# Mutating a minibinder against a Cressdnaviricota capsid protein

The target is the capsid protein of Cressdnaviricota sp., possibly just one domain of it.

Target sequence: MPRRYYKRARTARKKYSIQQKAVSFEATASATTQVEIVPATTVEGMRKVKHITVSCASSDEYSIYWAIVYVPQGTTPGVLNIATSGADTSLYEPNQFVMNCGVCDPSAGPIRFYSPIARNLNDGDRIILLISHRASVSPRIDALVRYAITY

Starting binder sequence: SLYEMYREVIIELLIMIYRDKGYTAEVRILDRDGNRFFVEADVRDLDTGEYVTVIYYLVEVELLEENEYNTIYLIFLDDPYYEEDYYPFKDYQ

Structure prediction before any mutation:
């Protein structure tokens, strides 16, 4: 018998806006690099941003420390704390604004920075990717950013 | 091609949706009629890889903007279809 497909009772279609953009940035040595993922807007209203993914090629030679952070209107993002090897220091303060963070090892293959946390953004709010590493070079990184907006 | 752009964004959307719920999804396009796609998602537990279910969607995609730096899609996702109505997420709630 061919497969049968059953549709449950329909209430409303779900609507997604998928944003996809190419970004290129220099991961400056001895600094935290800021990469704008979701920019502020002048259009009144709230945006619910979900499922941010940033994809790029891995480094062969050094670890990349990263954070995806919510940045309220009127504030500036901080820096990543990678100078301390101890477990007592947060990678990023303020911690409540971190959507996800981590470390990518040099041999891990293609890098994906992913956020499992959705954020409601007022018109002036932003979401920023922070990048740091311990190498003495400042490599150029090309990345693809993708996220969903639900309304 | 436009078809391949639509295919890729549909696959990524369904992966995103299931990851939000603690699953992974292996996604296949089964059929297409213009900008409407009939899609299969093979859903597994994100941590263990164990089979959960197979779910089907009718998905409609529009390209709202394409320029040098940005591509914006509008995607409509109908309520899911099930091959058998015995094992929709009931056993995993």
């Amino acid at each position: 018998m061919p497969r049968r497909y059953y549709k449950r009772a329909r209430t409303a279609r779900k609507k997604y806006s998928i944003q996809q953009k190419a970004v290129s940035f220099e991961a400056t040595a001895s600094a935290t690099t800021q990469v704008e993922i979701v920019p502020a807007t002048t259009v009144e209203g709230m945006r619910k941003v979900k499922h941010i993914t940033v994809s790029c090629a891995s480094s062969d030679e050094y670890s990349i420390y990263w954070a995806i952070v919510y940045v309220p209107q009127g504030t500036t993002p901080g820096v990543l704390n990678i100078a301390t090897s101890g477990a007592d220091t947060s990678l990023y303060e303020p911690n409540q604004f971190v959507m996800n963070c981590g470390v990518c090892d040099p041999s891990a293959g293609p890098i994906r920075f992913y956020s499992p946390i959705a954020r409601n953004l007022n018109d002036g709010d932003r979401i920023i990717l922070l990048i740091s590493h311990r190498a003495s070079v400042s490599p150029r990184i090309d990345a693809l950013v993708r996220y969903a907006i639900t309304y | 091609s436009l078809y391949e752009m639509y295919r890729e964004v549909i696959i990524e959307l369904l992966i995103m949706i299931y990851r939000d719920k603690g699953y992974t999804a292996e996604v296949r396009i089964l059929d297409r009629d213009g900008n409407r796609f009939f899609v299969e998602a093979d859903v597994r537990d994100l941590d263990t890889g164990e089979y959960v279910t197979v779910i089907y969607y009718l998905v409609e995609v529009e390209l709202l903007e394409e320029n040098e730096y940005n591509t914006i899609y509008l995607i409509f996702l109908d309520d899911p279809y099930y091959e058998e109505d015995y094992y929709p997420f009931k056993d995993y709630q």

All structures and outcomes here are computed, not measured, with binding judged from models of the complex.

## 1. Position 16

Met16, in the binder's first helix, rests against the target's His51. Would you expect methionine 16 to aspartate to push affinity up or down?

Result: Up, by a large predicted margin. Asp16 keeps the His51 contact and adds a hydrogen bond to the target's Thr53 and a salt bridge to its Arg146. A short, acidic side chain probably suits this polar, positively charged patch better than an oily one. Nearby, the binder's Arg19 also bonds to Thr53. This mutant becomes the parent.

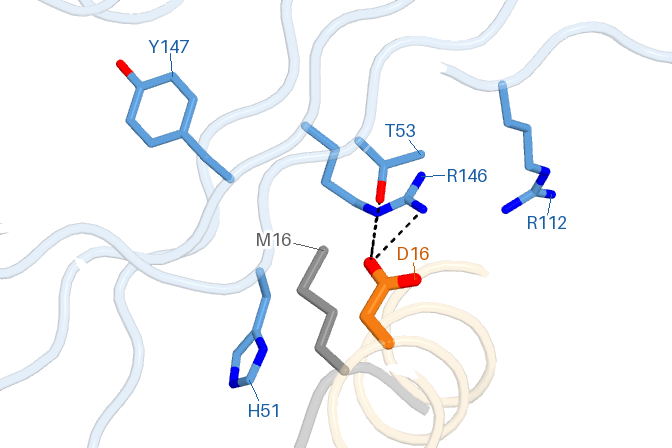
Methionine 16 to aspartate near the target's His51, Thr53 and Arg146, with the old side chain gray, the new one orange and target residues blue. Throughout, dashed lines are the polar contacts of just the one model drawn; the text goes by what most predictions agree on, which may be fewer bonds.

## 2. Position 73

Tyr73, in the binder's fourth strand, meets the target's Ile18 through both backbone hydrogen bonding and side-chain packing. Will the target be bound less tightly after tyrosine 73 to asparagine?

Result: Yes, much less tightly in the model. The binder shifts, and Asn73 leaves Ile18 to touch the target's Lys15 and bond to its Ser17. A small polar group likely cannot cover Ile18 as the ring does. The parent stays.

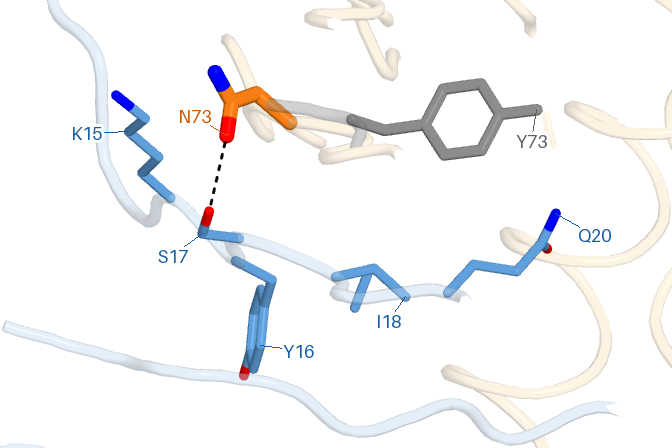
Tyrosine 73 to asparagine, with target residues Lys15 through Ile18 and Gln20.

## 3. Position 19

Arg19, on the binder's first helix, hydrogen-bonds to the target's Thr53 and lies against its Tyr114. Is arginine 19 to valine good or bad for binding?

Result: Bad, the prediction says. Val19 makes no lasting contact, and neighboring helix residues lose touch with the target's Ile18, His51 and Arg146. Valine seems to lack the reach and the hydrogen-bond donors needed here. The mutation is dropped.

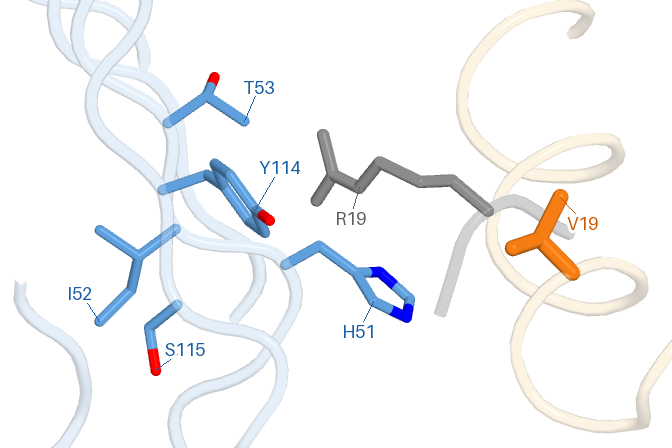
Arginine 19 to valine beside the target's His51, Ile52, Thr53 and Tyr114.

## 4. Position 12

Glu12, in the same helix, forms salt bridges with the target's Arg112 and Arg146 and packs against the latter. Which way do you think glutamate 12 to asparagine moves affinity?

Result: Up, as modelled. Asn12 still packs against Arg146 but gives up both salt bridges, and the binder's Arg19 now sits near the like charge of Arg146. These contacts do not explain the gain, though Asp16 may already give Arg146 the acidic partner it needs. This mutant is the new parent.

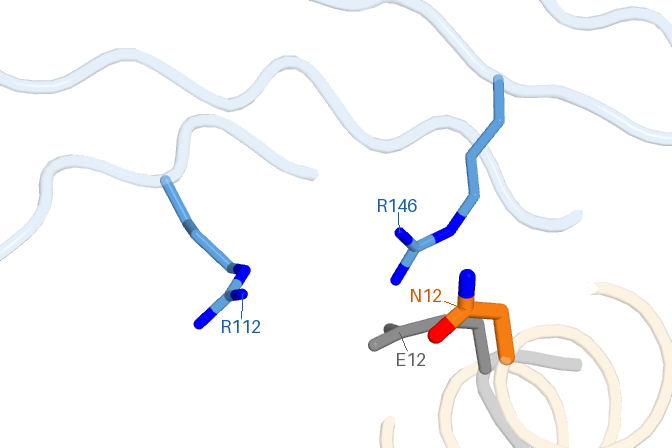
Glutamate 12 to asparagine, with the target's Arg112 and Arg146.

## 5. Positions 38, 69 and 70

In the parent, Phe38 on the second strand has no stable target contact. Loop residue Tyr69 pairs its backbone with the target's Ala22, and Asn70 on the fourth strand grazes the target's Gln20 and Lys21. Does the grip loosen with phenylalanine 38 to glutamate, tyrosine 69 to aspartate and asparagine 70 to serine?

Result: No, it is predicted to tighten. Glu38 brushes the target's Arg3 and Arg4, Asp69 keeps the backbone bond, and Ser70 settles against Lys21. The binder's Thr71 gains a hydrogen bond to Gln20. Added negative charge and a closer fit at the strand's end could both help, but no single mutation can be credited. All three pass into the parent.

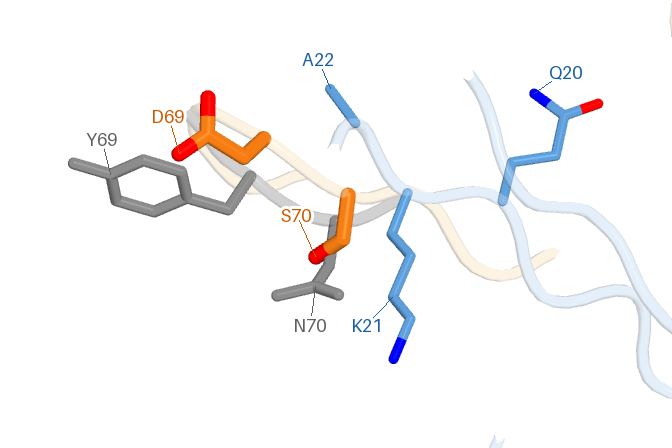
Tyrosine 69 to aspartate and asparagine 70 to serine, alongside the target's Gln20, Lys21 and Ala22.

## 6. Positions 13, 38 and 60

The binder's helical Leu13 packs against the target's Tyr16 and Ile18. Glu38 skims the target's Arg3 and Arg4, while Glu60 on the third strand forms a salt bridge with its Arg13. Are leucine 13 to isoleucine, glutamate 38 to glutamine and glutamate 60 to valine good or bad for binding?

Result: Very bad in the prediction, which finds no reliable placement for the binder. Losing two acids against a basic target may be responsible, as may the altered branching at position 13. The parent is kept.

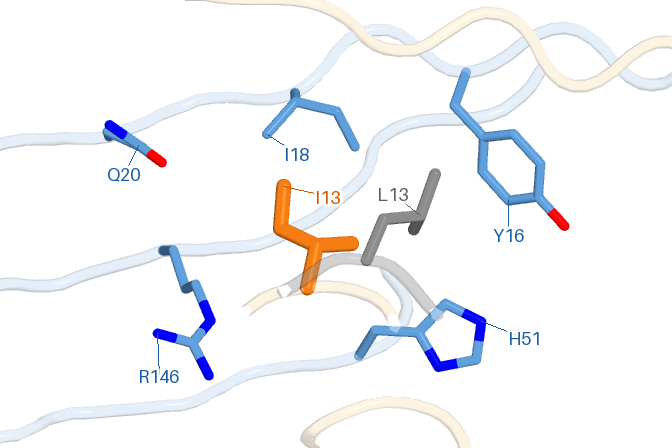
Leucine 13 to isoleucine, overlaid on the parent's pose near the target's Tyr16 and Ile18.

## 7. Position 78

Asp78, in the loop after the binder's fourth strand, forms a salt bridge with the target's Arg13. Would you say aspartate 78 to alanine raises or lowers affinity?

Result: It lowers predicted affinity sharply, leaving the binding position uncertain. Alanine cannot pair with arginine, so the charge probably helps anchor this end of the strand. The parent keeps Asp78.

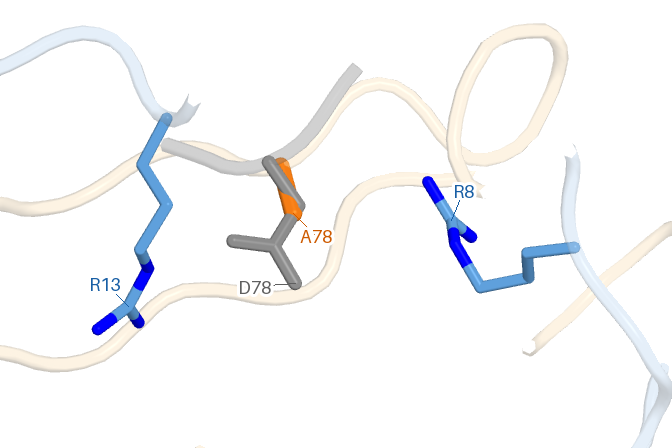
Aspartate 78 to alanine, placed on the parent's pose with the target's Arg8 and Arg13.

## 8. Position 72

Ile72, on the binder's fourth strand, leans on the target's Gln19. Will binding be weaker after isoleucine 72 to leucine?

Result: Yes, far weaker as computed. The binder moves, Leu72 holds no consistent contact, and its neighbor Thr71 loses a hydrogen bond to the target's Gln20. Isoleucine branches next to the backbone, which favors strands, and leucine may support this one less well. The mutant is set aside.

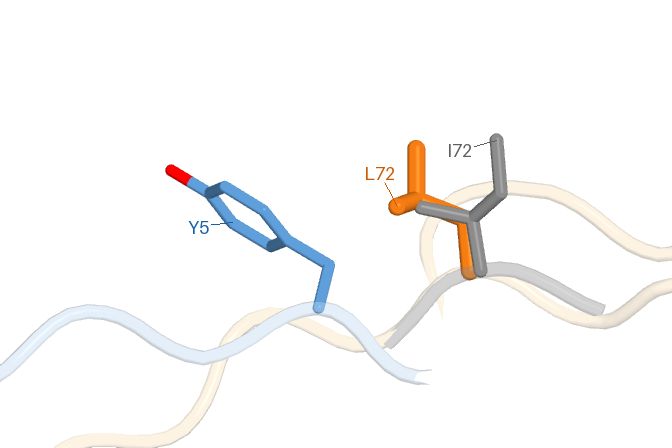
Isoleucine 72 to leucine, with the parent overlaid on the mutant's pose and the target's Tyr5 drawn.

## 9. Position 9

Val9, in the binder's first helix, sits against the target's Ile18. Does valine 9 to leucine help or hurt binding?

Result: It hurts badly in the model. Leu9 only grazes the target's Ile18 and Gln20, and the binder's Leu13, Ile17 and Arg19 each lose a contact. The larger side chain may keep the helix from seating properly. Val9 stays.

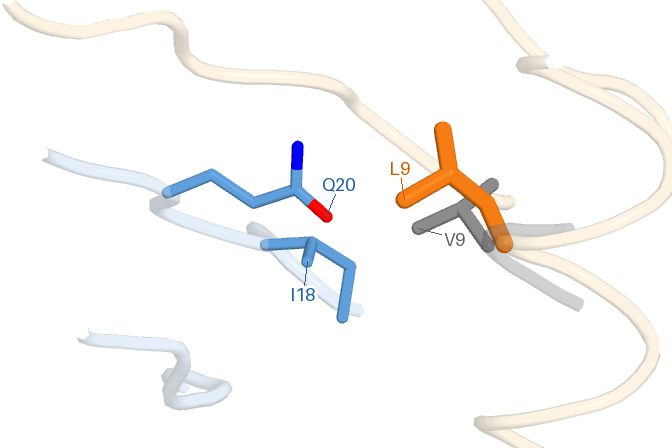
Valine 9 to leucine next to the target's Ile18 and Gln20.

## 10. Position 86

Tyr86, in a loop near the binder's C-terminus, touches the target's Tyr6. What is your guess for tyrosine 86 to aspartate: affinity up or down?

Result: Neither, it seems, as predicted binding is about the same. The pose shifts and Asp86 finds no regular partner, suggesting that the tyrosine contact contributes little. The parent is unchanged.

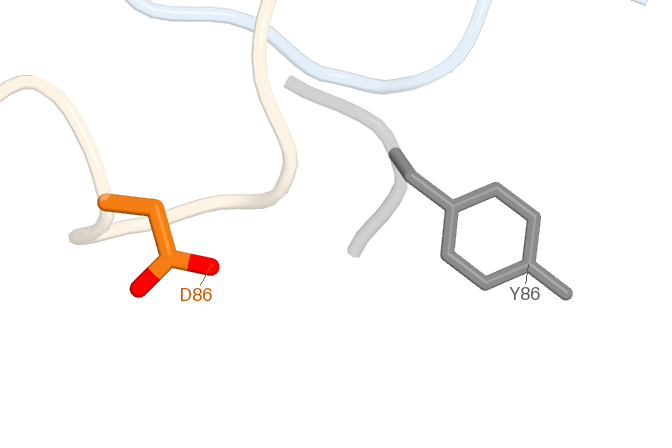
Tyrosine 86 to aspartate, with the parent overlaid on the mutant's pose and no target residue near enough to draw.

## 11. Position 70

Ser70, at the start of the binder's fourth strand, packs against the target's Lys21. Is the target held less tightly after serine 70 to glycine?

Result: Yes, predicted binding falls steeply, and no trustworthy pose emerges. Glycine removes the side chain and frees the backbone, which may fray the strand. Ser70 is retained.

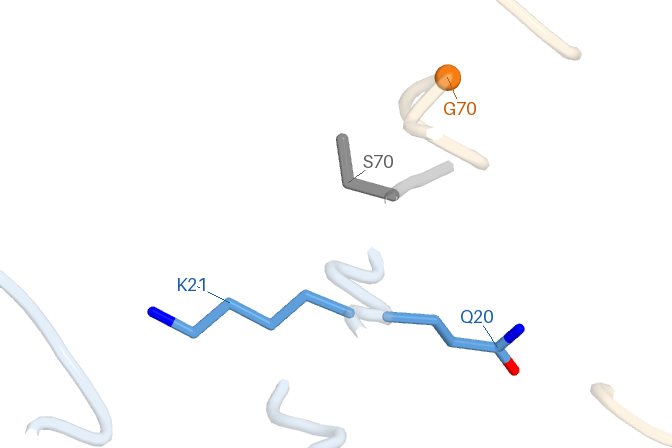
Serine 70 to glycine, set on the parent's pose by the target's Gln20 and Lys21.

## 12. Positions 76, 77 and 91

On the binder's fourth strand, Phe76 lies against the target's Arg13 and Lys15, while Leu77 pairs its backbone with the target's Lys14 and packs against its Tyr16. Asp91, in the second helix, has no steady partner. Are phenylalanine 76 to tyrosine, leucine 77 to aspartate and aspartate 91 to tryptophan good or bad for binding?

Result: Very bad, by the computation. Tyr76 preserves the old contacts and Trp91 gains none. Asp77 keeps the backbone bond but loses Tyr16, and the binder's Thr71 loses a bond to Gln20. Putting a charge where leucine meets an aromatic ring is a plausible cause, though it is not tested alone. None is kept.

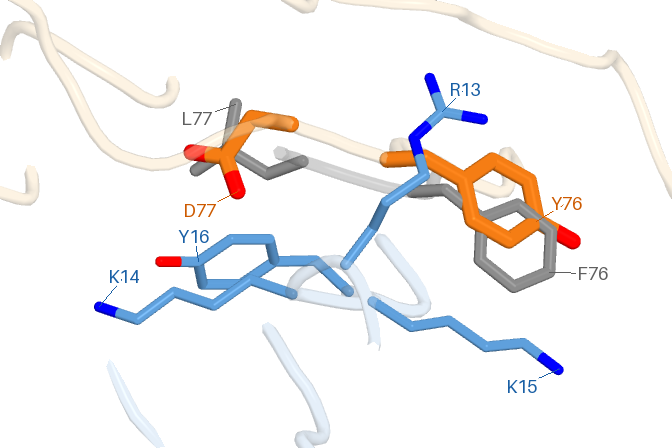
Leucine 77 to aspartate and phenylalanine 76 to tyrosine, with target residues Arg13 through Tyr16.

## 13. Positions 9, 20 and 81

In the binder's first helix, Val9 touches the target's Ile18, and Asp20 bonds to its His51 and packs against that residue and Pro116. Loop residue Tyr81 has no lasting contact. Where would you expect affinity to go with valine 9 to isoleucine, aspartate 20 to glutamate and tyrosine 81 to glutamate?

Result: Far down, in the prediction. The binder shifts, and Glu20 trades its contacts for a salt bridge with the target's Lys50. Ile9 packs against Ile18 and Gln20, and Glu81 skims the target's Lys7 and Arg8. The helix loses the same contacts as with Leu9, hinting again at crowding, although the longer Glu20 may share the blame. The parent stands.

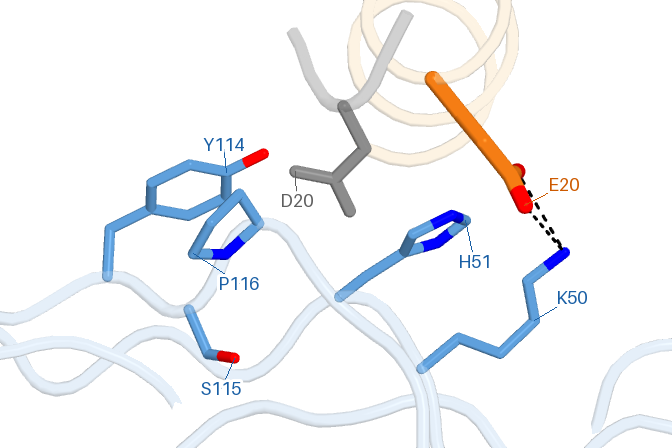
Aspartate 20 to glutamate among the target's Lys50, His51 and Pro116.

## 14. Positions 77, 78 and 79

The binder's Leu77 engages the target's Lys14 and Tyr16. In the following loop, Asp78 pairs with the target's Arg13, and Asp79 brushes its Thr11 and Ala12. Will binding weaken with leucine 77 to arginine, aspartate 78 to asparagine and aspartate 79 to isoleucine?

Result: Yes, greatly, and the model cannot place the binder with confidence. Removing two acids and adding a base probably clashes with this positive stretch of the target. That fits the alanine result at position 78, but the three effects cannot be separated. The parent carries on.

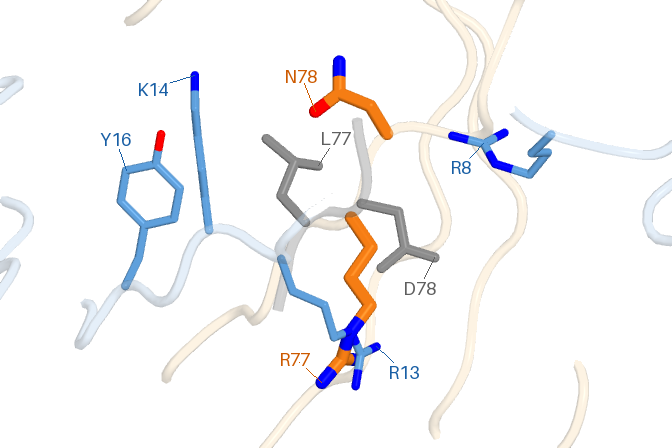
Leucine 77 to arginine and aspartate 78 to asparagine, on the parent's pose with the target's Arg13, Lys14 and Tyr16.

## 15. Positions 16, 19 and 30

On the binder's first helix, Asp16 contacts the target's His51, Thr53 and Arg146. Arg19 bonds to the target's Thr53 and Ile52 backbone, lies against Tyr114 and sits near Arg146. Leu30, on the first strand, has no stable contact. Do aspartate 16 to glutamate, arginine 19 to aspartate and leucine 30 to tyrosine help or harm binding?

Result: They do heavy harm to predicted binding, and the pose shifts. Glu16 keeps His51 and Arg146 but loses Thr53, while Asp19 swaps its contacts for a salt bridge with the target's Arg112. Tyr30 finds no partner, and the binder's Asp20 stops packing against His51 and Pro116. The hydrogen bonds around Thr53 may matter more than an extra charge pair. All three mutations are discarded.

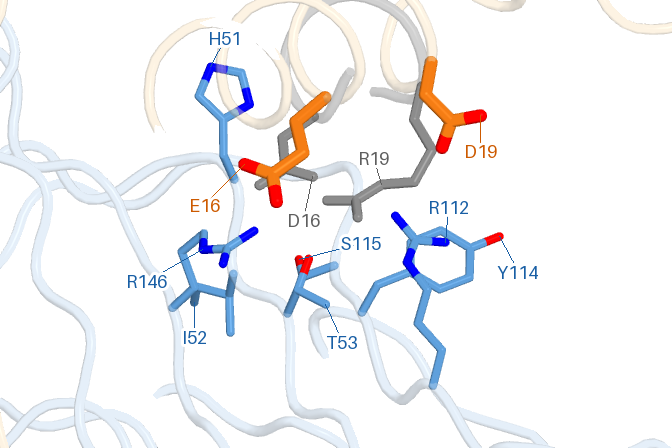
Arginine 19 to aspartate and aspartate 16 to glutamate, with the target's His51, Thr53, Arg112, Tyr114 and Arg146.

## What does this target want from a binder?

The best design is mutant 5, which carries Asn12, Asp16, Glu38, Asp69 and Ser70. It is predicted to bind far better than the starting binder, with a confidently modelled interface.

Final binder sequence: SLYEMYREVIINLLIDIYRDKGYTAEVRILDRDGNRFEVEADVRDLDTGEYVTVIYYLVEVELLEENEDSTIYLIFLDDPYYEEDYYPFKDYQ

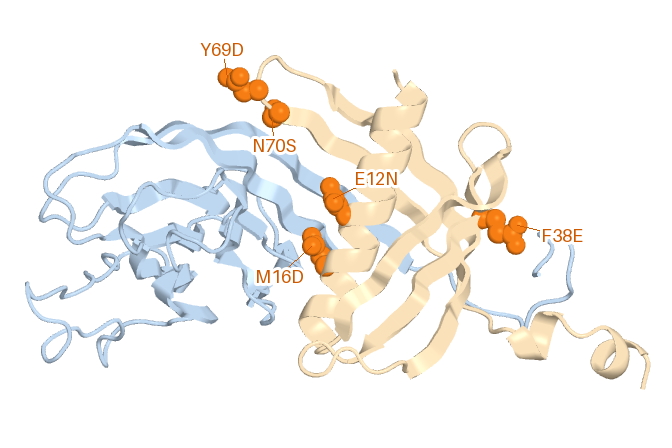
The final complex, with the target pale blue, the binder pale orange and side chains that differ from the start as orange spheres.

The predictions favor a binder strand, around positions 69 to 77, that pairs with the target's backbone from Lys14 to Ala22. It does best with Ile72 against Gln19, an aromatic Tyr73 over Ile18 and a side chain such as serine at 70. Less direct evidence supports a hydrophobic Leu77 against Tyr16. Just beyond the strand, acidic Asp78 meets the target's Arg13, as does Glu60.

On the binder's helix, the models favor a compact Val9 beside Leu13 at the target's Ile18, and a neutral Asn12 over glutamate. A short acid at 16 reaches the target's His51, Thr53 and Arg146, while the long Arg19 and short Asp20 complete that polar network.

The predictions argue against extra bulk at position 9, glycine at 70, leucine at 72, a small polar residue at 73, and losing Arg19 or the charge at 78. They also caution against adding acids simply because the target is basic, since several mutants gain a salt bridge and still fare much worse.